Researcher: The target is the UPF0250 protein YPO2600/y1174/YP_1113, with this sequence: MKTKLNELLEFPCSFTYKVMGIAEPQLVDQVVEVVQRHAPGEYTPQVKPSSKGNYHSVSITITATHIDQVETLYEELGNLELVKMVL

The starting binder is a nanobody: EVQLVESGGGVVQPGRSLRLSCAASGFPLGIYGTSWVRQAPGKGLEWIGDIYFFGRTDYNPSLKSLVTISRDDSTNTLYLQMNSLRAEDTAIYYCAKTDNDDLDDYDLWGKGTLVTVSS

In silico complex, binder last:
Amino acid sequence: MKTKLNELLEFPCSFTYKVMGIAEPQLVDQVVEVVQRHAPGEYTPQVKPSSKGNYHSVSITITATHIDQVETLYEELGNLELVKMVL
Amino acid sequence: EVQLVESGGGVVQPGRSLRLSCAASGFPLGIYGTSWVRQAPGKGLEWIGDIYFFGRTDYNPSLKSLVTISRDDSTNTLYLQMNSLRAEDTAIYYCAKTDNDDLDDYDLWGKGTLVTVSS
């Protein structure tokens, strides 16, 4: 996915993804695994359930160093089968 | 202003096809989840399908062979293609945006467009 974020962001910066997906135990681990491949680090994701419990919202903040990293993470997070939306 | 506006409804004969449009303003469709939902006269809401990030779609299994959801990011417009229309497809058709904080809910609805399938 290509975006115009490079025109809006100054790197390095803090960048937060909100990853919303099916409420399965493995969702958080899958999100962290994808993030670790592109931004190795120590992460403590915030997890909030949806109103009916069918979905979880996983928020994870990275220190982004380049636009390619940000765009690749959007793509890989969005391609996880359990994931419905990445903000 | 943040809004969704459906169009393309009308009276069609059984067996025909119809494409509905949903014009979004105030937010990009390519980032947020959006859905088509319909309500037949005297019935509850029936989910048709969703389109999400990267254009991934999910459909109601009972409708999957009859409908296709697509999105044109350049015009910020969502489409619903319906084929082989039947009288039971008569309904008000809505597009809706999923809640940014609660995927079990919608935070924006269009006013709907009426489709009547009648000879």

Numbering each chain sequentially rather than by an antibody scheme, how does the nanobody sit?

Modeller: Every structure and binding change here is a computed prediction, not a measurement. In the binder's CDR2 loop, Phe53 and Phe54 lie against a target helix around Tyr74, Arg56 hydrogen-bonds to the target backbone, and Tyr52 and Asp58 meet target Lys84. Tyr32 in CDR1 rests on target Leu87.

In CDR3, Asn100 makes a backbone hydrogen bond to target Lys18, and Asp101 forms a salt bridge with that lysine. Binder Leu103 lies on target Met20, Tyr55 and Lys84, while its neighbours Asp102 and Asp104 engage the target loop from Ser50 to Asn54.

Researcher: The first round is F53L. What does the phenylalanine touch, and how does leucine compare?

Modeller: Phe53 contacts target Met1, Tyr74 and Val86. The swap is predicted to strengthen binding greatly, so this variant becomes the baseline, the design that later swaps build on and are compared with. Leu53 sits against target Gly78 and Val86, and binder Phe54 gains contact with target Asn79. A smaller hydrophobic side chain probably fits better between the target's helix and strand.

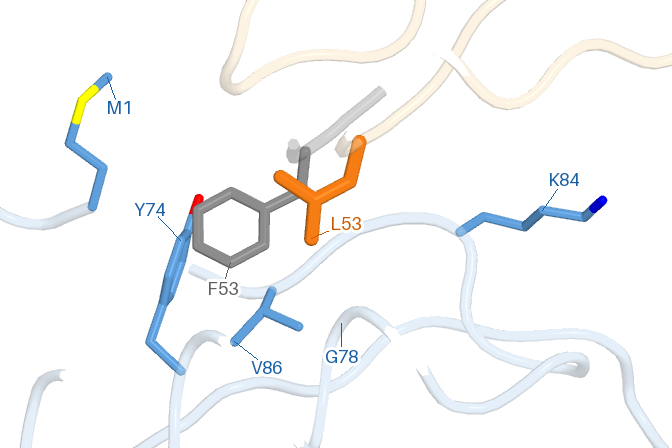
F53L is shown with the old side chain in gray, the new one in orange, and target Met1, Tyr74, Gly78, Lys84 and Val86 in blue. Throughout, dashed lines are the polar contacts of just the one model drawn; the text goes by what most predictions agree on, which may be fewer bonds.

Researcher: What about Y52W, next door?

Modeller: Tyr52 leans on target Lys84. Tryptophan is predicted to strengthen binding by a wide margin, and it joins Leu53 in the baseline. Trp52 keeps the lysine contact and reaches target Met85, although binder Leu103 loses touch with Lys84. The broader ring may cover this strand more fully.

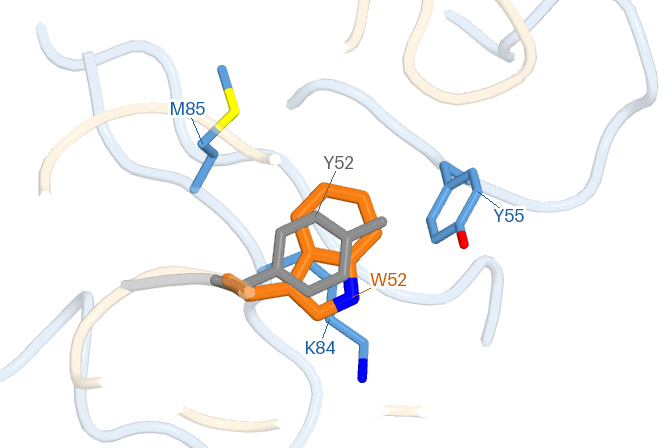
Y52W is shown with target Tyr55, Lys84 and Met85.

Researcher: How does D104E fare in CDR3?

Modeller: Asp104 hydrogen-bonds to target Ser50 and Asn54 and to the backbone of Lys52, Gly53 and Asn54, and it also lies against Tyr55. Glutamate is predicted to weaken binding, so aspartate stays. Glu104 makes the same contacts, which leaves the loss unexplained by them. Possibly its extra methylene makes the same carboxylate harder to seat in the loop.

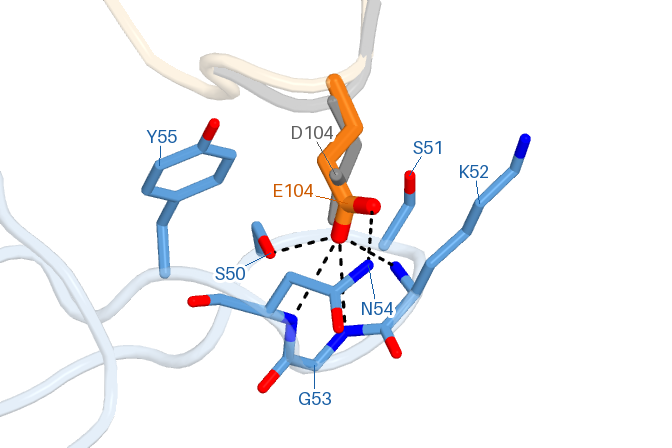
D104E appears beside the target stretch from Ser50 to Tyr55.

Researcher: And F54L, back in CDR2?

Modeller: Phe54 lies along Glu75, Gly78 and Asn79 of the target helix. Predicted binding is about the same with leucine, and the baseline keeps phenylalanine. Leu54 only grazes Gly78 and Asn79. Meanwhile, binder Arg56 gains a hydrogen bond to the Asn79 backbone, and binder Leu53 loses contact with target Val86. Either the ring contributes little or these shifts offset one another.

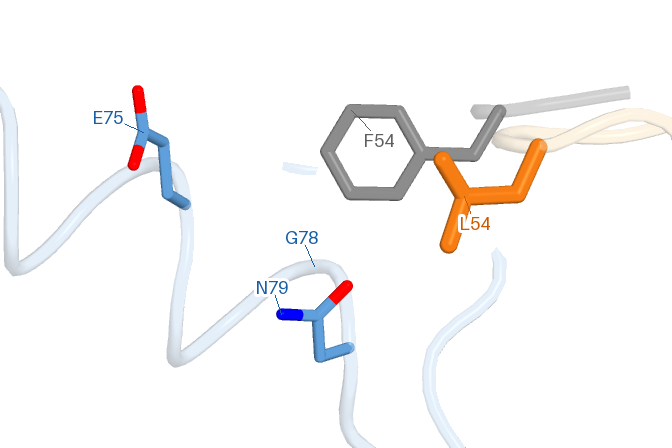
F54L is drawn with target Glu75, Gly78 and Asn79.

Researcher: What happens with D102A?

Modeller: Asp102 sits against target Ser50 and Ser51, hydrogen-bonding to both the side chain and the backbone of Ser51. Alanine is predicted to weaken binding sharply and is not kept. The variant cannot be placed reliably on the target, so its contacts are unknown. A methyl group cannot make the aspartate's hydrogen bonds, which is a plausible cause.

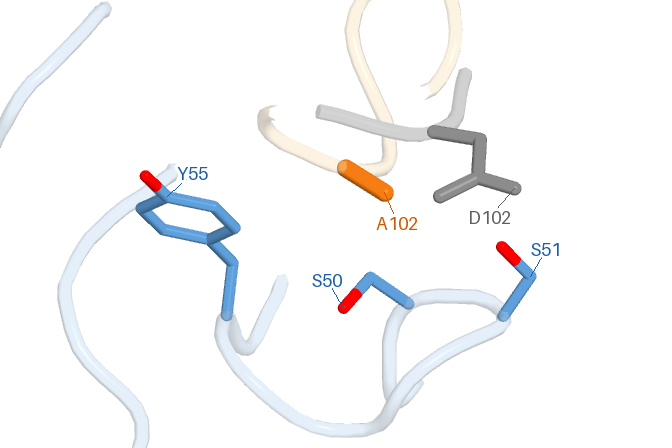
D102A is overlaid on the earlier design's pose, with target Ser50, Ser51 and Tyr55.

Researcher: The next round is L103I. What does it do?

Modeller: In this baseline, Leu103 rests on target Met20 and Tyr55. The swap is predicted to weaken binding greatly, so leucine remains. Isoleucine touches the same residues, and the contacts offer no explanation. It branches closer to the backbone, which might disturb the shape of CDR3 between the two aspartates that hold the target loop.

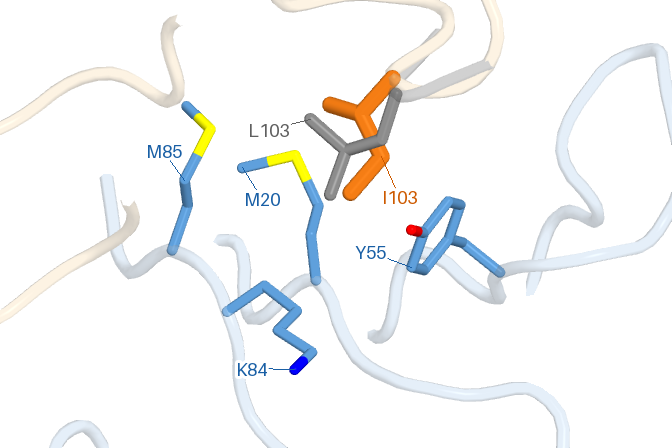
L103I is shown among target Met20, Tyr55, Lys84 and Met85.

Researcher: What about D104Q?

Modeller: Asp104 again starts with its hydrogen bonds into the target's Ser50 to Asn54 loop. Glutamine is predicted to weaken binding severely and is set aside. No trustworthy bound arrangement emerges for it. Glutamine is about as long as glutamate but uncharged, and it fares worse, suggesting that both the negative charge and the short reach of aspartate matter. Carboxylates are generally good partners for a loop's backbone NH groups.

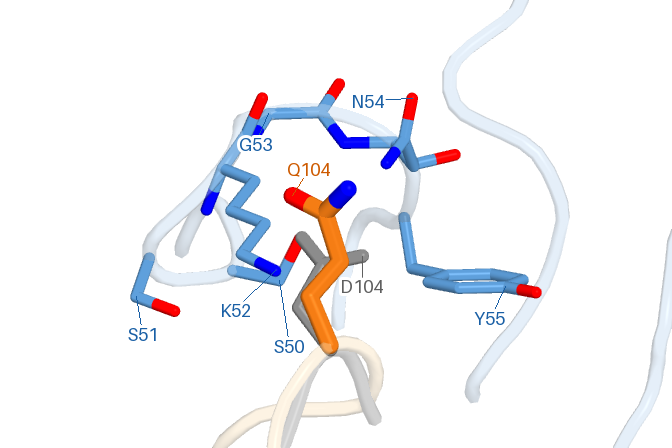
D104Q is laid onto the earlier design's pose beside target Ser50 through Tyr55.

Researcher: How does D102K compare with the baseline?

Modeller: It replaces the aspartate that hydrogen-bonds to target Ser51. The prediction is much weaker binding, so Asp102 stays. The variant's position is too uncertain to read contacts from. Lysine is long and positive, and like alanine it has no side-chain acceptor, so it probably cannot supply what Ser51 needs.

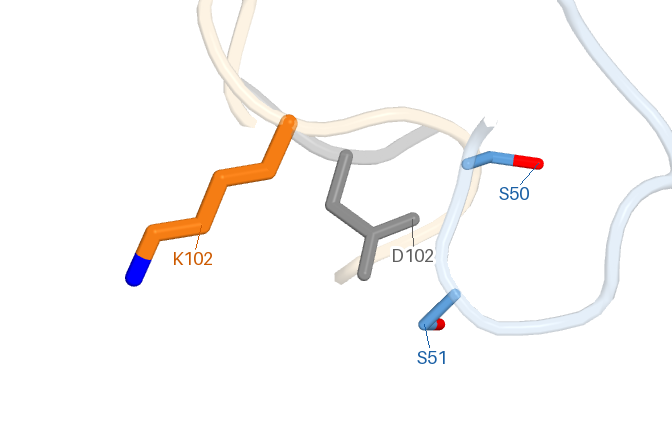
D102K is superimposed on the earlier design's pose near target Ser50 and Ser51.

Researcher: And lysine on the helix side, with F54K?

Modeller: Phe54 covers target Glu75, Gly78 and Asn79. Lysine is predicted to leave binding essentially unchanged and is not carried forward. It forms a salt bridge with Glu75, touches Gly78 and hydrogen-bonds to Asn79. These polar contacts may only repay the lost ring packing and the cost of drawing charged groups out of water.

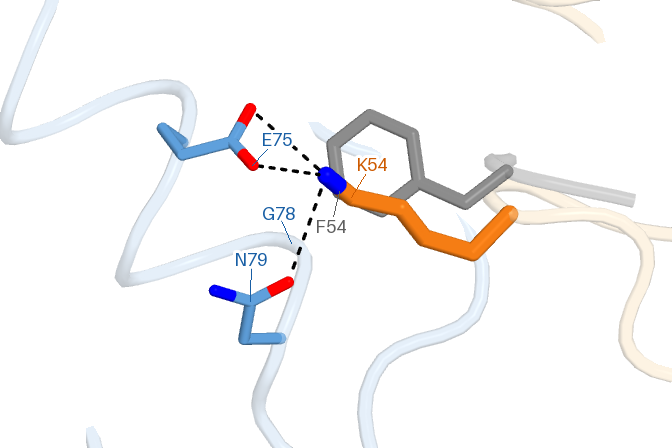
F54K appears alongside target Glu75, Gly78 and Asn79.

Researcher: What does I31M do in CDR1?

Modeller: Ile31 touches target Met1 in the baseline. This swap is predicted to weaken binding substantially, and isoleucine is retained. Met31 brushes target Met1, Tyr74, Met85 and Leu87 without settling firmly on any. A compact, branched side chain may hold this spot better than a flexible one.

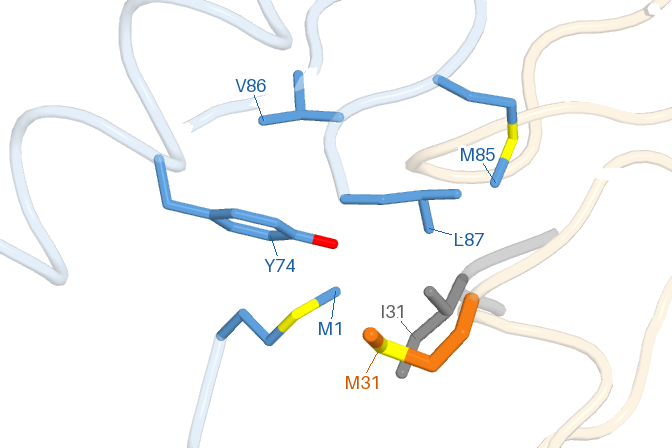
I31M is drawn with target Met1, Tyr74, Met85, Val86 and Leu87.

Researcher: Position 53 changes again with L53W. What follows?

Modeller: Leu53 here contacts target Tyr74, Gly78 and Val86, and its backbone hydrogen-bonds to that of Lys84. Tryptophan is predicted to weaken binding greatly, so leucine stays. Trp53 keeps the backbone bond and touches target Met1, Gly78, Met85 and Val86, but not Tyr74. Binder Arg56 trades its bond to the target backbone at Gly78 for bonds at Asn79 and Glu81. Since phenylalanine also trails leucine, aromatic rings seem too bulky for this site.

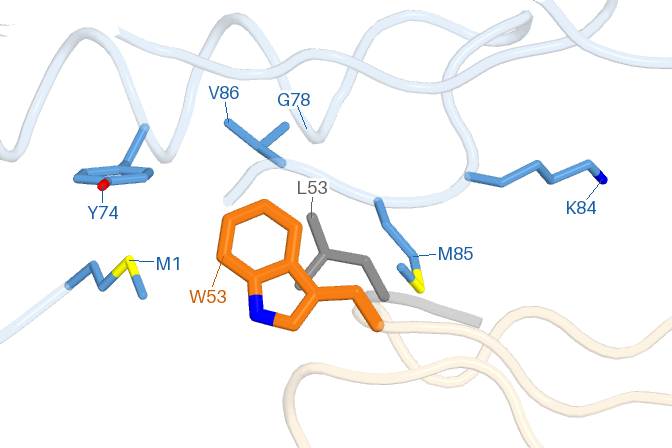
L53W is shown with target Met1, Tyr74, Gly78 and Lys84 through Val86.

Researcher: How about F54H?

Modeller: The phenyl ring sits on target Glu75, Gly78 and Asn79. With histidine, predicted binding holds about level, and the baseline is unchanged. His54 hydrogen-bonds to Asn79 and the Gly78 backbone. Elsewhere in the binder, Tyr32 gains contact with target Met85, Arg56 bonds to the Asn79 backbone, and Leu53 loses target Val86. With leucine, lysine and histidine all roughly matching phenylalanine, position 54 looks tolerant.

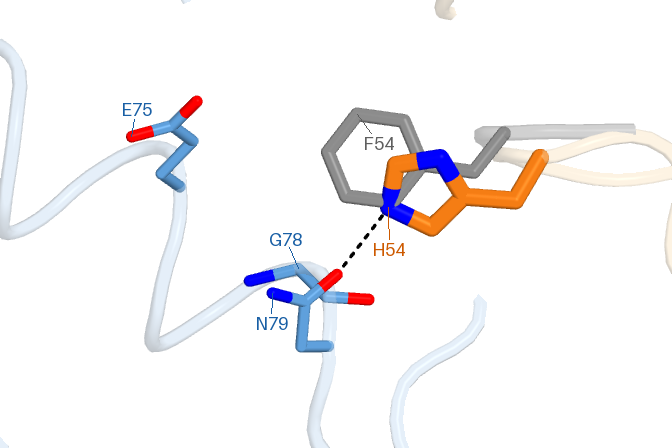
F54H is pictured beside target Glu75, Gly78 and Asn79.

Researcher: What comes of Y32L?

Modeller: Tyr32 rests on Leu87 at the end of the target chain. The swap is predicted to make little difference to binding, and tyrosine is kept. Leu32 has only glancing contact with target Met85 and Leu87, so close aromatic packing here probably adds little.

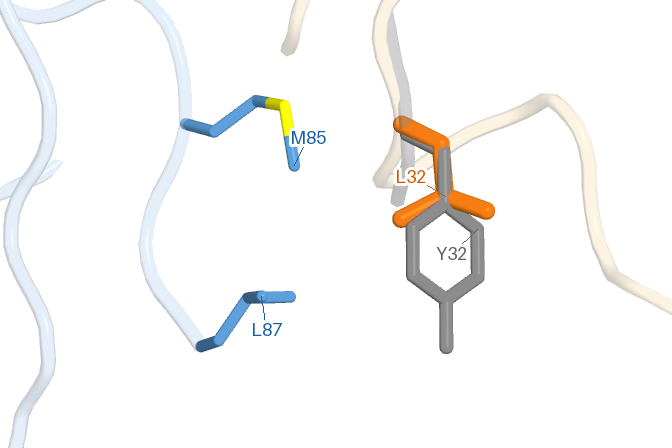
Y32L is shown near target Met85 and Leu87.

Researcher: And R56K?

Modeller: Arg56 hydrogen-bonds to the backbone of target Gly78 and Val83. Lysine is predicted to strengthen binding and enters the baseline alongside Trp52 and Leu53. It keeps those bonds and adds one to the backbone of target Leu80. Its compact ammonium group likely fits among the carbonyl oxygens where the helix turns into a loop better than arginine's broad, flat tip does.

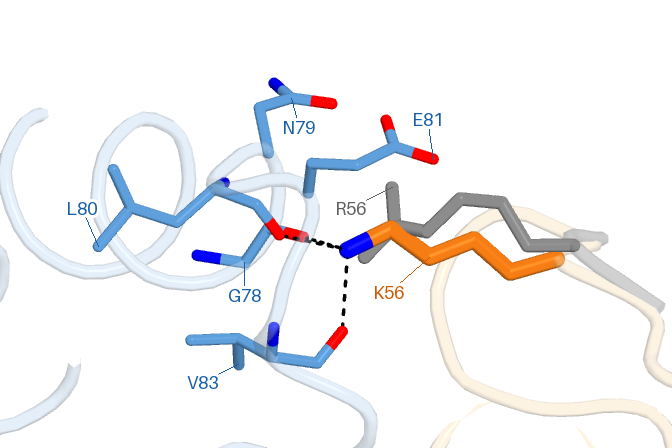
R56K is drawn with target Gly78 through Glu81 and Val83.

Researcher: On that baseline, what does D102Y do?

Modeller: Asp102 still touches target Ser50 and hydrogen-bonds to Ser51. Tyrosine is predicted to weaken binding steeply and is dropped. It lies against target Lys48, Pro49 and Ser50, without the Ser51 bonds. Binder Asp105 picks up a bond to Ser51, but binder Asp104 loses its bond to the Gly53 backbone, along with its packing and side-chain bond to Asn54. Like alanine and lysine, tyrosine seems unable to stand in for the carboxylate, and its bulk may also unsettle Asp104.

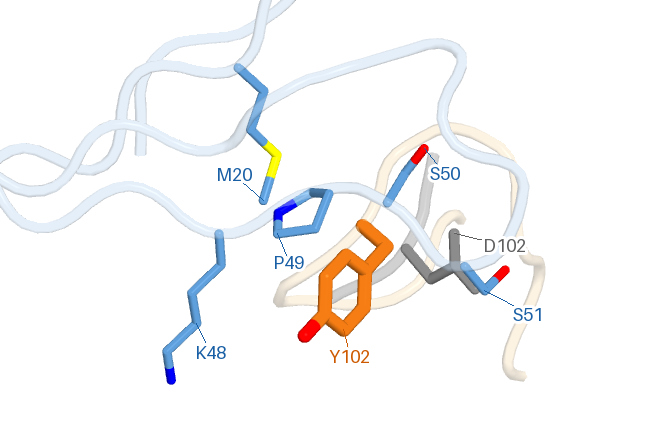
D102Y appears with target Met20 and Lys48 through Ser51.

Researcher: L103I comes up again, now with Lys56 present. How does it go?

Modeller: Leu103 now contacts target Met85 as well as Met20 and Tyr55. Isoleucine is again predicted to weaken binding, though less dramatically, and is not adopted. It keeps Met20 and Tyr55 but loses Met85. That loss cannot explain the earlier round, so leucine's shape is the likelier common factor.

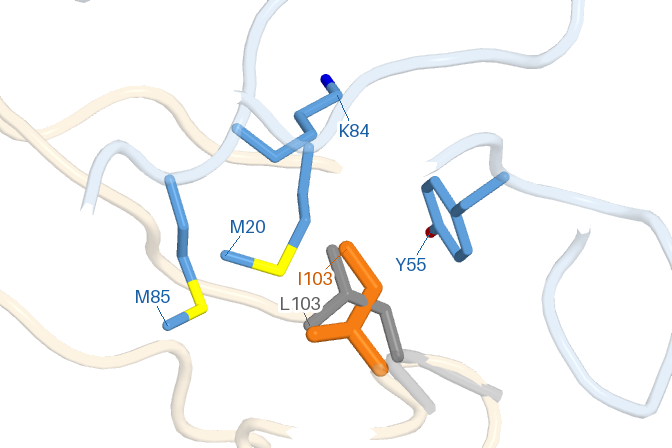
L103I is pictured with target Met20, Tyr55, Lys84 and Met85.

Researcher: What about D58T?

Modeller: Asp58 forms a salt bridge with target Lys84. Threonine is predicted to weaken binding, so aspartate remains. Thr58 scarcely reaches the lysine, and binder Tyr32 loses contact with target Leu87. The missing charge pair is the most likely cause.

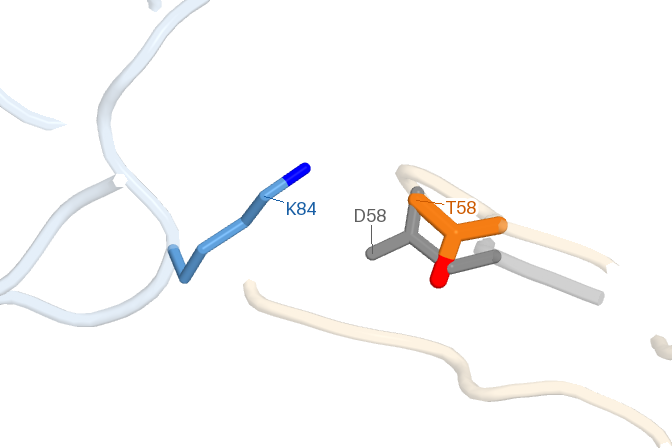
D58T is shown next to target Lys84.

Researcher: Which design ranks best overall?

Modeller: The one carrying Y52W, F53L and R56K, which is predicted to bind much more strongly than the start and has a confidently modelled interface. Its sequence is: EVQLVESGGGVVQPGRSLRLSCAASGFPLGIYGTSWVRQAPGKGLEWIGDIWLFGKTDYNPSLKSLVTISRDDSTNTLYLQMNSLRAEDTAIYYCAKTDNDDLDDYDLWGKGTLVTVSS

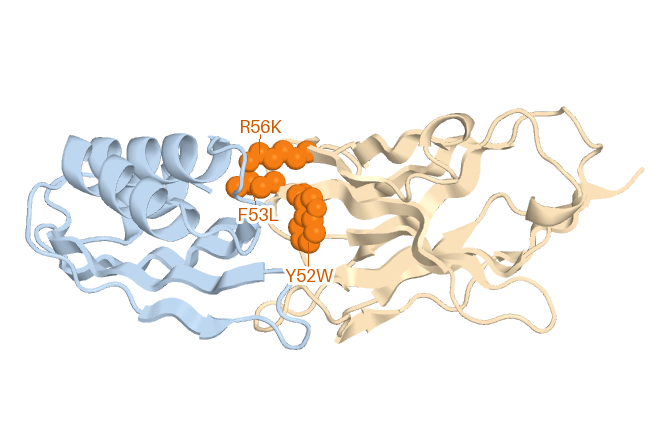
The whole complex shows the target in pale blue and the binder in pale orange, with the side chains from Y52W, F53L and R56K as orange spheres.

Researcher: So what does this target want from a binder?

Modeller: In CDR3, the predictions favor short, negative side chains at 102 and 104 to hydrogen-bond with the target's Ser50 to Asn54 loop, and leucine between them on target Met20 and Tyr55. Binder Asn100 and Asp101 keep their hold on target Lys18, though no swap tests them.

In CDR2, they favor tryptophan at 52 against target Lys84, leucine at 53 between helix and strand, lysine at 56 for the backbone carbonyls, and aspartate at 58 to pair with Lys84. Binder positions 32 and 54 tolerate the alternatives tried.

They argue against replacing the aspartates at 58, 102 or 104, even with glutamate at 104, and against phenylalanine or tryptophan at 53, isoleucine at 103 and methionine at 31.